The target is a PH domain-containing protein from Eubacteriales.

Target sequence: MTKRERDNWIVNIENTAAVIESQLGAAVVEAVFRRYGAHGTGDLRSSDLPDIFSELYAIEADLN

Starting nanobody, numbered sequentially along the chain: QVQLQESGGGLVQAGGSLRLSCAASGSVSSIIYSGWYRQAPGKEREFVAAIFRRGRTLYADSVKGRFTISRDNAKNTVYLQMNSLKPEDTAVYYCAVIVGGSGNRLYWGQGTQVTVSS

In silico complex, binder last:
């Protein structure tokens, strides 16, 4: 995965996580990151980025 | 408005099981999120488990494999089955819901005490 591709995934993840955090609080977002062994976007493995985005996106969709 | 009533807490030996219930009443047709949280004395409230409108579930790492969230939509009730309980699970357990609409506000129950003795 290129640095540009990784940065694009990170932006999308952060935007989706921010919406969820504003509605459900930080703990729910933290629980999702912990499923991937991470505390935030900085320690996500590149191989996990599509999966965590898909999960966050599904959660956001349920809130709409 | 929504009102939540938790039940099922109590004292249990380590390794034991409890089932918590959260019955919702009022404007329940718009519930889009149901969750369990817990708070031990002197600690911050922490997320335990959630179930979303379409059935997606999410668990805190500390309870995964031991706790199961479920719901009965006919009764507007959400359950937390807690197995293999440990002393560190001791806390007041709170049910929370989001009613869909502008703002997506959380509504909280009053909590039920769970005490796990060694």
């Amino acid at each position: 995965m290129t640095k540009r591709e990784r940065d694009n995934w990170i932006v999308n993840i952060e935007n989706t996580a921010a919406v969820i955090e504003s509605q459900l609080g930080a703990a729910v977002v933290e629980a999702v990151f912990r499923r991937y062994g991470a505390h935030g976007t900085g320690d996500l493995r590149s191989s996990d980025l599509p999966d965590i985005f898909s999960e966050l996106y599904a959660i956001e969709a349920d809130l709409n | 408005q929504v009102q939540l009533q938790e039940s099922g807490g109590g004292l249990v030996q380590a390794g034991g099981s409890l089932r918590l219930s959260c019955a919702a009443s009022g404007s329940v047709s718009s519930i889009i999120y149901s969750g369990w949280y817990r708070q031990a004395p002197g600690k911050e409230r922490e997320f335990v488990a959630a179930i979303f409108r379409r059935g997606r579930t999410l668990y805190a790492d500390s309870v995964k494999g031991r706790f199961t969230i479920s719901r009965d939509n006919a009764k507007n009730t959400v359950y937390l089955q807690m197995n293999s309980l440990k002393p560190e699970d001791t806390a007041v357990y709170y049910c929370a819901v989001i009613v869909g609409g502008s703002g997506n506000r959380l509504y909280w129950g009053q909590g039920t005490q769970v005490t796990v003795s060694s």

All structures and binding effects here are model predictions and may differ from experimental results.

## Variant 1

Ile32 to Leu in CDR1, with Arg53 to Lys in CDR2, seems to help predicted binding. Leucine rests against target Leu63, as isoleucine does. Lysine loses the arginine's hydrogen bond to the backbone of target Asp62 and only grazes that residue, so the contacts do not explain the gain. Both substitutions enter the baseline, the best design so far.

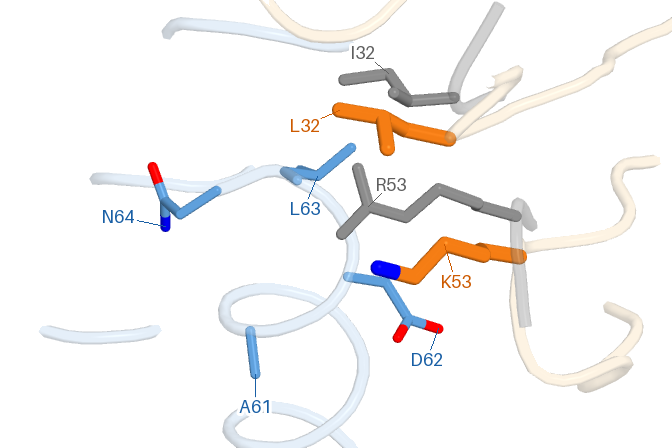
Ile32 to Leu and Arg53 to Lys near target Asp62 and Leu63, with old side chains gray, new ones orange and target residues blue. Throughout, dashed lines are the polar contacts of just the one model drawn; the text follows the consensus of the predictions, so the two can differ.

## Variant 2

With Tyr33 to Leu, Arg56 to Lys and Leu58 to Val, the predicted grip loosens sharply, and no reliable pose emerges. In the baseline, Tyr33 in CDR1 covers target Leu24. In CDR2, Leu58 meets target Val32, while Arg56 lies against target Ile59 and forms a salt bridge with Glu55. Smaller side chains may leave these surfaces uncovered, but no single substitution can be blamed.

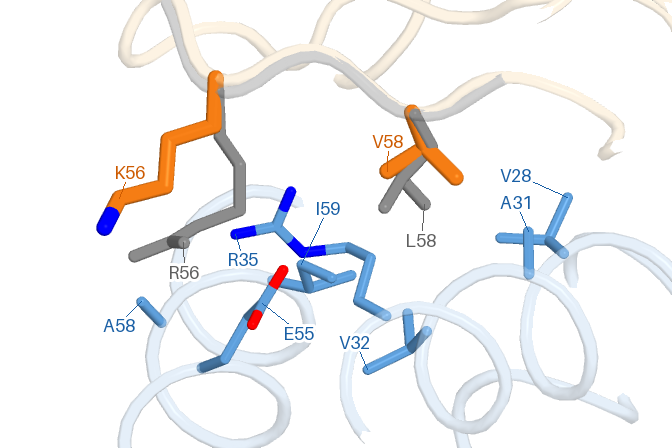
Arg56 to Lys and Leu58 to Val, laid onto the baseline pose near target Val32, Glu55 and Ile59.

## Variant 3

Arg56 to Ile leaves predicted binding about as it is and is not adopted. Isoleucine keeps the nonpolar contact with target Ile59 but gives up the salt bridge to Glu55, suggesting that this charge pair is dispensable in the current baseline.

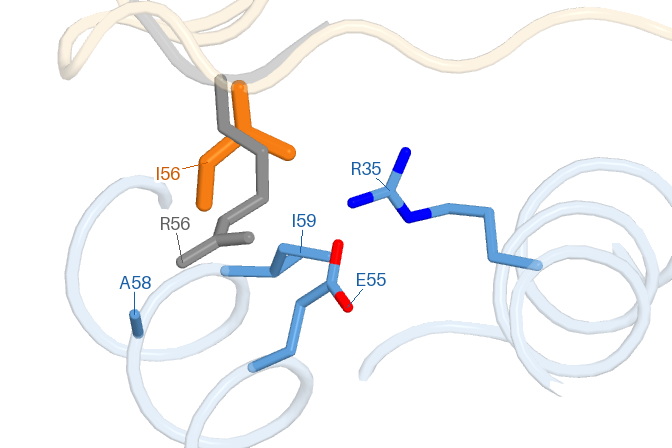
Arg56 to Ile beside target Glu55, Ala58 and Ile59.

## Variant 4

With Phe52 to Leu and Leu58 to Tyr, both in CDR2, computed binding comes out far weaker than for the baseline. Phe52 ordinarily spans target Leu24 and Ile59, and Leu58 touches target Val32, but the variant cannot be placed with confidence. Loss of the ring at position 52, crowding at 58, or both could be responsible.

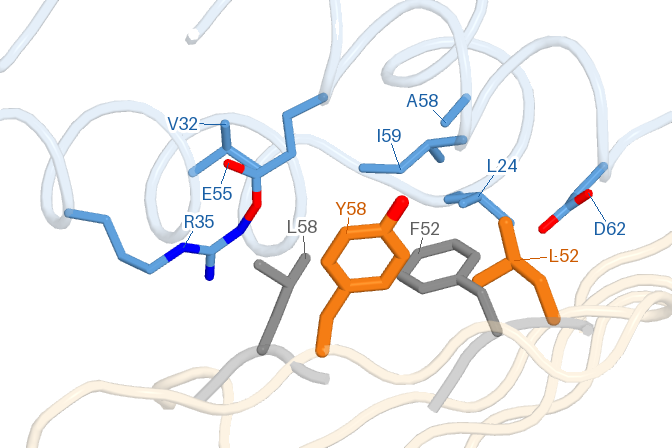
Phe52 to Leu and Leu58 to Tyr near target Leu24, Val32 and Ile59.

## Variant 5

If the binder is given Tyr33 to Glu, it is expected to bind far worse. The ring that covers target Leu24 is gone, and the pose becomes uncertain. A carboxylate is costly to strip of water and probably suits this hydrophobic spot poorly.

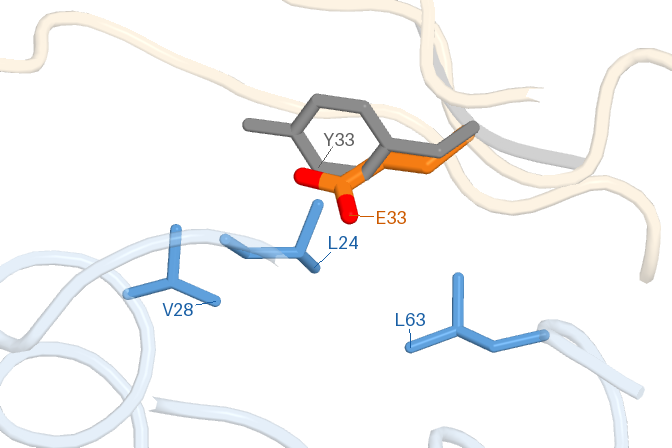
Tyr33 to Glu, superimposed on the baseline pose near target Leu24, Val28 and Leu63.

## Variant 6

Phe52 to Asn, Arg56 to Glu and Leu58 to Phe together seem to hurt predicted binding severely. No dependable complex results. The set puts a polar amide by target Leu24 and Ile59, a like charge by Glu55 and extra bulk by Val32, any of which might contribute.

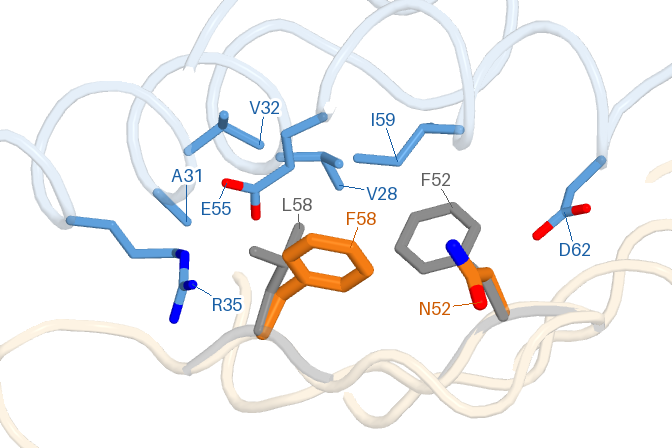
Phe52 to Asn and Leu58 to Phe, laid onto the baseline pose near target Val32 and Ile59.

## Variant 7

The modelled grip of the variant carrying Tyr33 to Trp and Lys53 to Arg loosens greatly, leaving its placement unresolved. Lys53 only brushes target Asp62, and the starting design accommodates arginine there. An oversized indole against target Leu24 is therefore the likelier cause, although it is not tested alone.

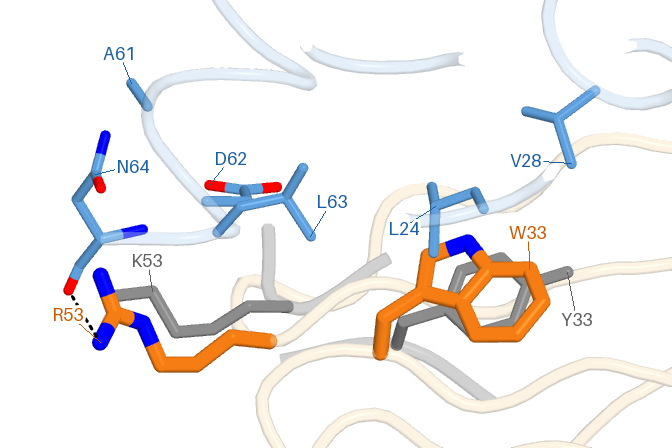
Tyr33 to Trp and Lys53 to Arg near target Leu24, Val28 and Asp62.

## Variant 8

What Phe52 to Tyr does to predicted binding is weaken it greatly. A single added hydroxyl is enough to leave the binder without a credible pose. The phenyl ring's site against target Leu24 and Ile59 may be too snug or too nonpolar to accept it.

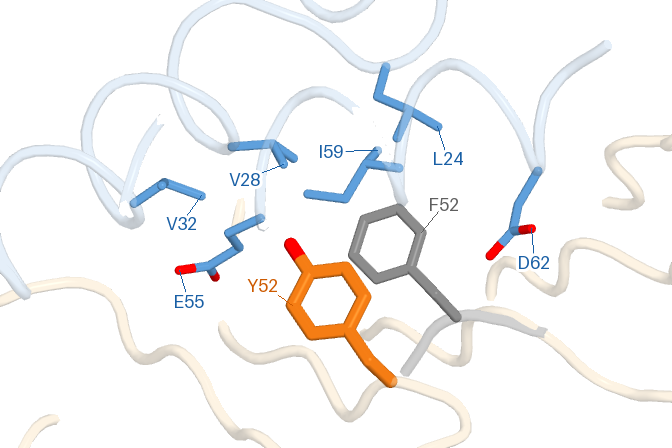
Phe52 to Tyr among target Leu24, Val28, Ile59 and Asp62.

## Variant 9

With Leu106 to His in CDR3, computed binding comes out far stronger than for the baseline. Leucine scarcely reaches target Gln23 and Leu24, whereas histidine settles against Gln23. A flat, polar imidazole is plausibly a better neighbor for the glutamine amide. His106 is carried forward.

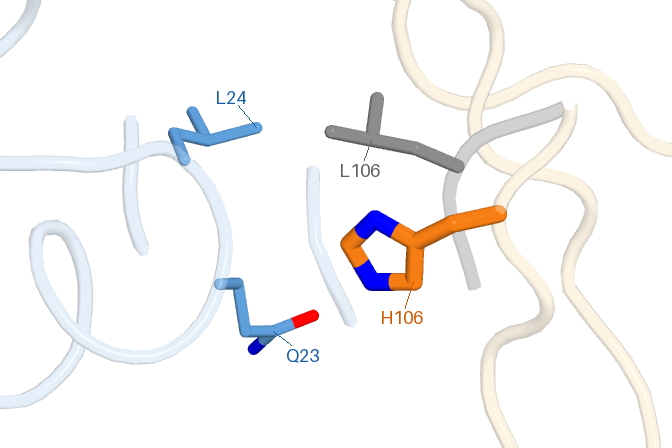
Leu106 to His beside target Gln23 and Leu24.

## Variant 10

Given Phe52 to Ile, Arg54 to Asp and Arg56 to Lys, the binder is expected to bind far worse. Its position on the target is uncertain. Baseline Arg54 forms a salt bridge with target Asp62, which aspartate could repel. That effect cannot be separated from losing the Phe52 ring or shortening side chain 56.

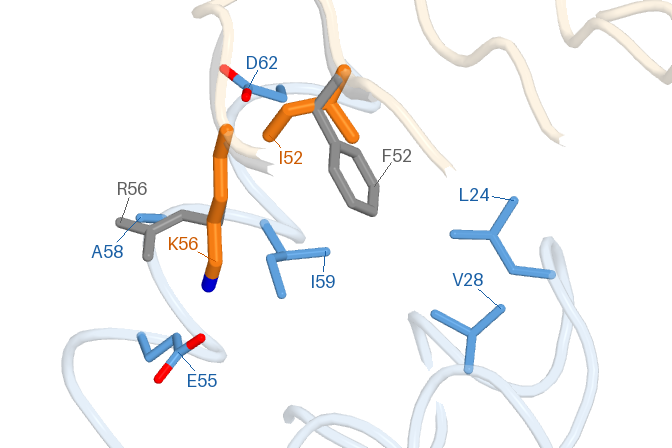
Phe52 to Ile and Arg56 to Lys, overlaid on the baseline pose near target Leu24, Glu55 and Ile59.

## Variant 11

Arg56 to Ile, now in the presence of His106, seems to hurt predicted binding badly. The salt bridge to target Glu55 again disappears, but this time isoleucine only skims Ile59. Binder Phe47 also loses contact with target Ala31, and binder Phe52 with target Asp62. The contrast with variant 3 suggests that the cost depends on how the rest of the binder sits.

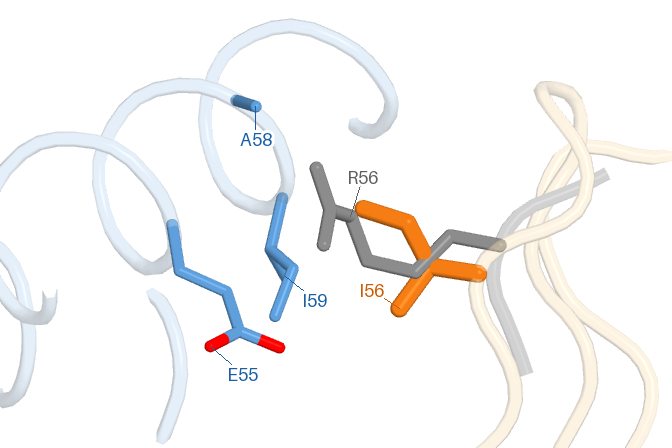
Arg56 to Ile near target Glu55, Ala58 and Ile59.

## Variant 12

The predicted grip of the Tyr33 to Asn variant loosens drastically, and no trustworthy pose is found. Asparagine is uncharged, so charge is not the only concern at this position. It is probably too short and polar to cover target Leu24.

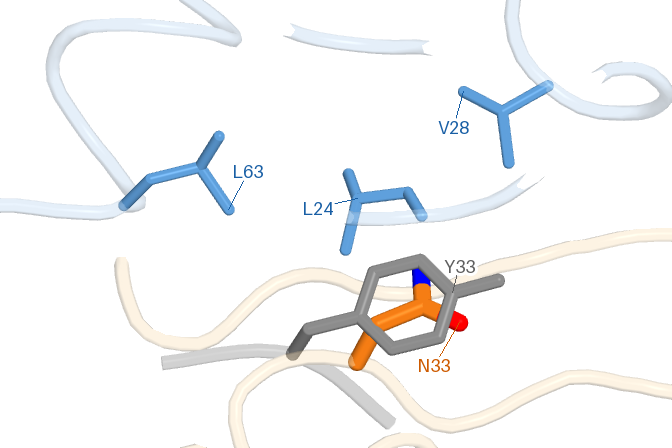
Tyr33 to Asn near target Leu24, Val28 and Leu63.

## Variant 13

Lys53 to Gln weakens modelled binding. In the current baseline, lysine lies against target Asp62, while glutamine makes only marginal contact. A positive charge near this acidic residue may help even without a salt bridge.

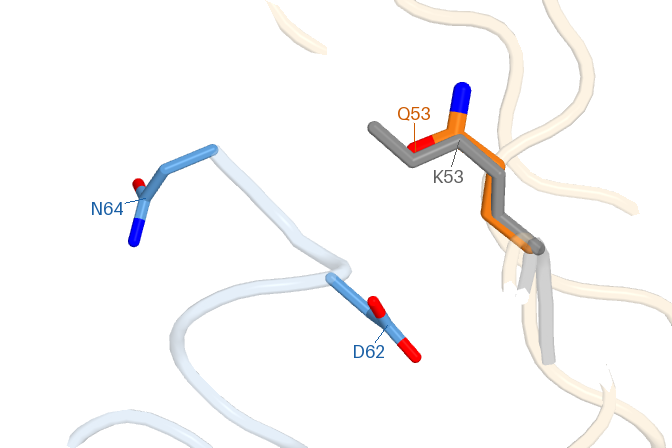
Lys53 to Gln beside target Asp62 and Asn64.

## Variant 14

With Ile98 to Asn in CDR3, predicted binding comes out far weaker than for the baseline, and the complex is poorly defined. Ile98 joins binder Tyr33 and Phe52 around target Leu24, and a polar amide likely disrupts this hydrophobic cluster.

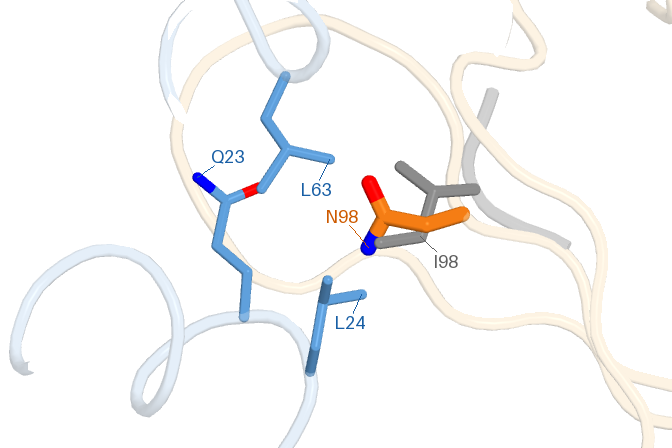
Ile98 to Asn, laid onto the baseline pose near target Gln23, Leu24 and Leu63.

## Variant 15

If the binder receives Arg56 to Ile and Ile98 to Leu, it is expected to bind worse. Leu98 still meets target Leu24, and Ile56 retains target Ile59 but not Glu55. Binder Phe47 loses target Ala31, while His106 trades packing against target Gln23 for a hydrogen bond to its backbone. Variant 11 points to Ile56 as the probable liability.

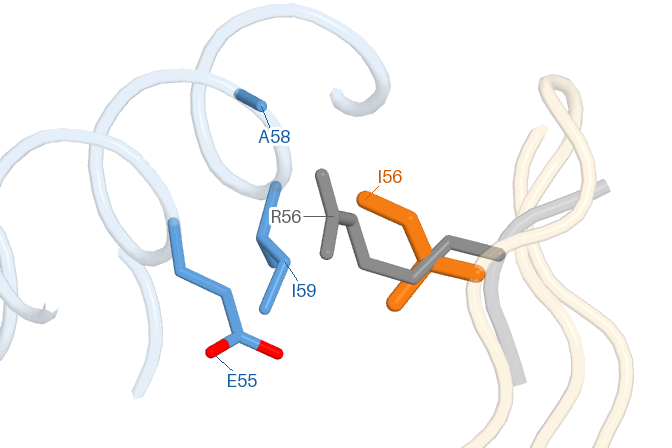
Arg56 to Ile alongside target Glu55, Ala58 and Ile59.

## Variant 16

Ser30 to Arg, Arg54 to Ser and Ile98 to Leu together seem to help predicted binding. Position 30 in CDR1 has no consistent target contact before or after. Ser54 replaces the salt bridge to target Asp62 with a hydrogen bond, and Leu98 stays against target Leu24.

Elsewhere, binder Tyr33 gains target Val28, Phe52 gains target Leu63, and Lys53 hydrogen-bonds to the backbone of target Asn64. Binder Arg56 loses its salt bridge, and His106 its packing against target Gln23. The binder may be settling more fully onto the hydrophobic surface, though no one substitution can be credited. All three join the baseline.

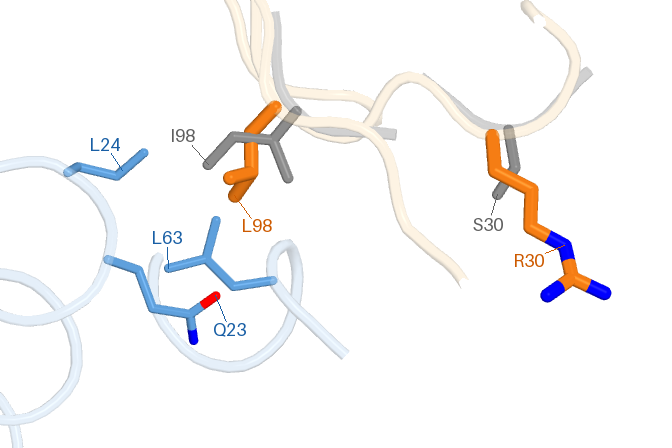
Ser30 to Arg and Ile98 to Leu, shown with target Gln23, Leu24 and Leu63.

## Variant 17

With Asn104 to Tyr in CDR3, the computed grip loosens. Tyrosine keeps the hydrogen bond to the backbone of target Leu63 and adds packing against Gln23 and Leu63, but loses the hydrogen bond to Gln23. Binder His106 regains packing on target Gln23, while Phe52 parts from target Leu63. The added contacts apparently do not offset the losses.

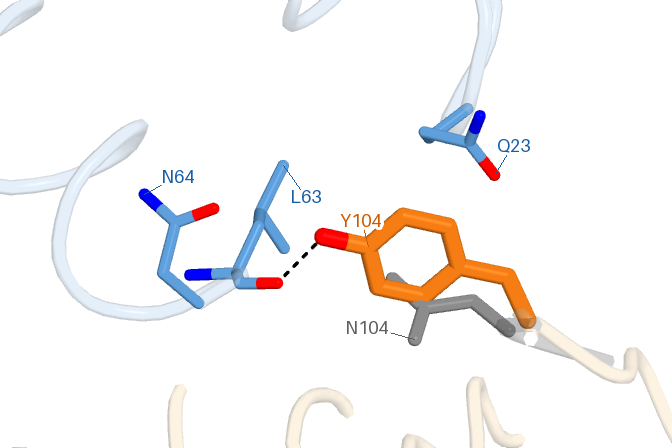
Asn104 to Tyr near target Gln23, Leu63 and Asn64.

## Variant 18

The predicted effect of Phe52 to Val, Ser54 to Leu and Asn104 to Thr is to weaken binding greatly. No convincing pose remains. The set removes the central ring and the hydroxyl facing target Asp62, and shortens the side chain reaching target Gln23. Their separate costs are unknown.

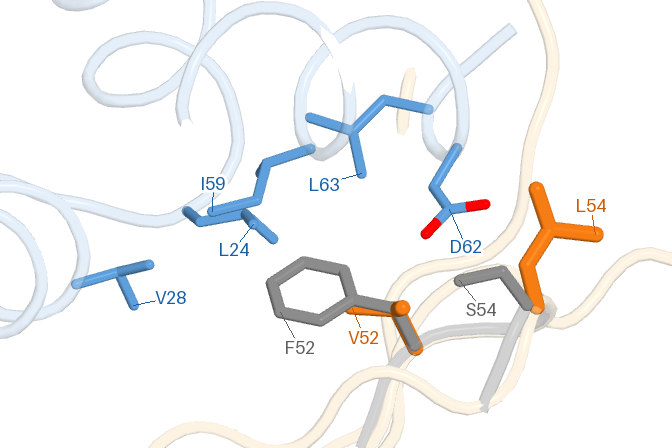
Phe52 to Val and Ser54 to Leu, overlaid on the baseline pose near target Leu24, Ile59 and Asp62.

## Final design and target preferences

Variant 16 is the best design, with a confidently modelled interface and far stronger predicted binding than the starting nanobody. It carries Ser30 to Arg, Ile32 to Leu, Arg53 to Lys, Arg54 to Ser, Ile98 to Leu and Leu106 to His.

Final sequence: QVQLQESGGGLVQAGGSLRLSCAASGSVSRILYSGWYRQAPGKEREFVAAIFKSGRTLYADSVKGRFTISRDNAKNTVYLQMNSLKPEDTAVYYCAVLVGGSGNRHYWGQGTQVTVSS

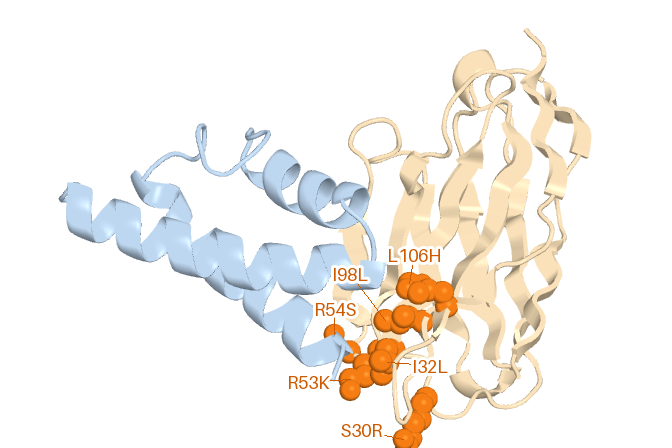
The final complex, with the target pale blue, the binder pale orange and side chains that differ from the start as orange spheres.

The predictions favor a closely fitted hydrophobic cluster around Leu24 on the target's helical face: binder Tyr33, leucine or isoleucine at 98, and Phe52, which also reaches target Ile59 and Leu63. Binder Leu58 and framework Phe47 extend the nonpolar contact over target Val28 and Ala31, and Leu32 meets target Leu63, although none of these three is tested alone.

Around this cluster, the predictions favor polar side chains. Binder His106 and Asn104 engage target Gln23, while Lys53 and Ser54 face target Asp62. Arginine is the safer choice at 56, even though its salt bridge is absent from the final model. Framework Asp61 pairs with target Arg34, with an untested contribution.

The predictions disfavor small polar or acidic residues at binder position 33, a polar amide at 98, glutamine at 53, tyrosine at 104 and even one extra hydroxyl on Phe52. Every variant that alters Tyr33 or Phe52 is predicted to bind far worse, making these the first residues to preserve.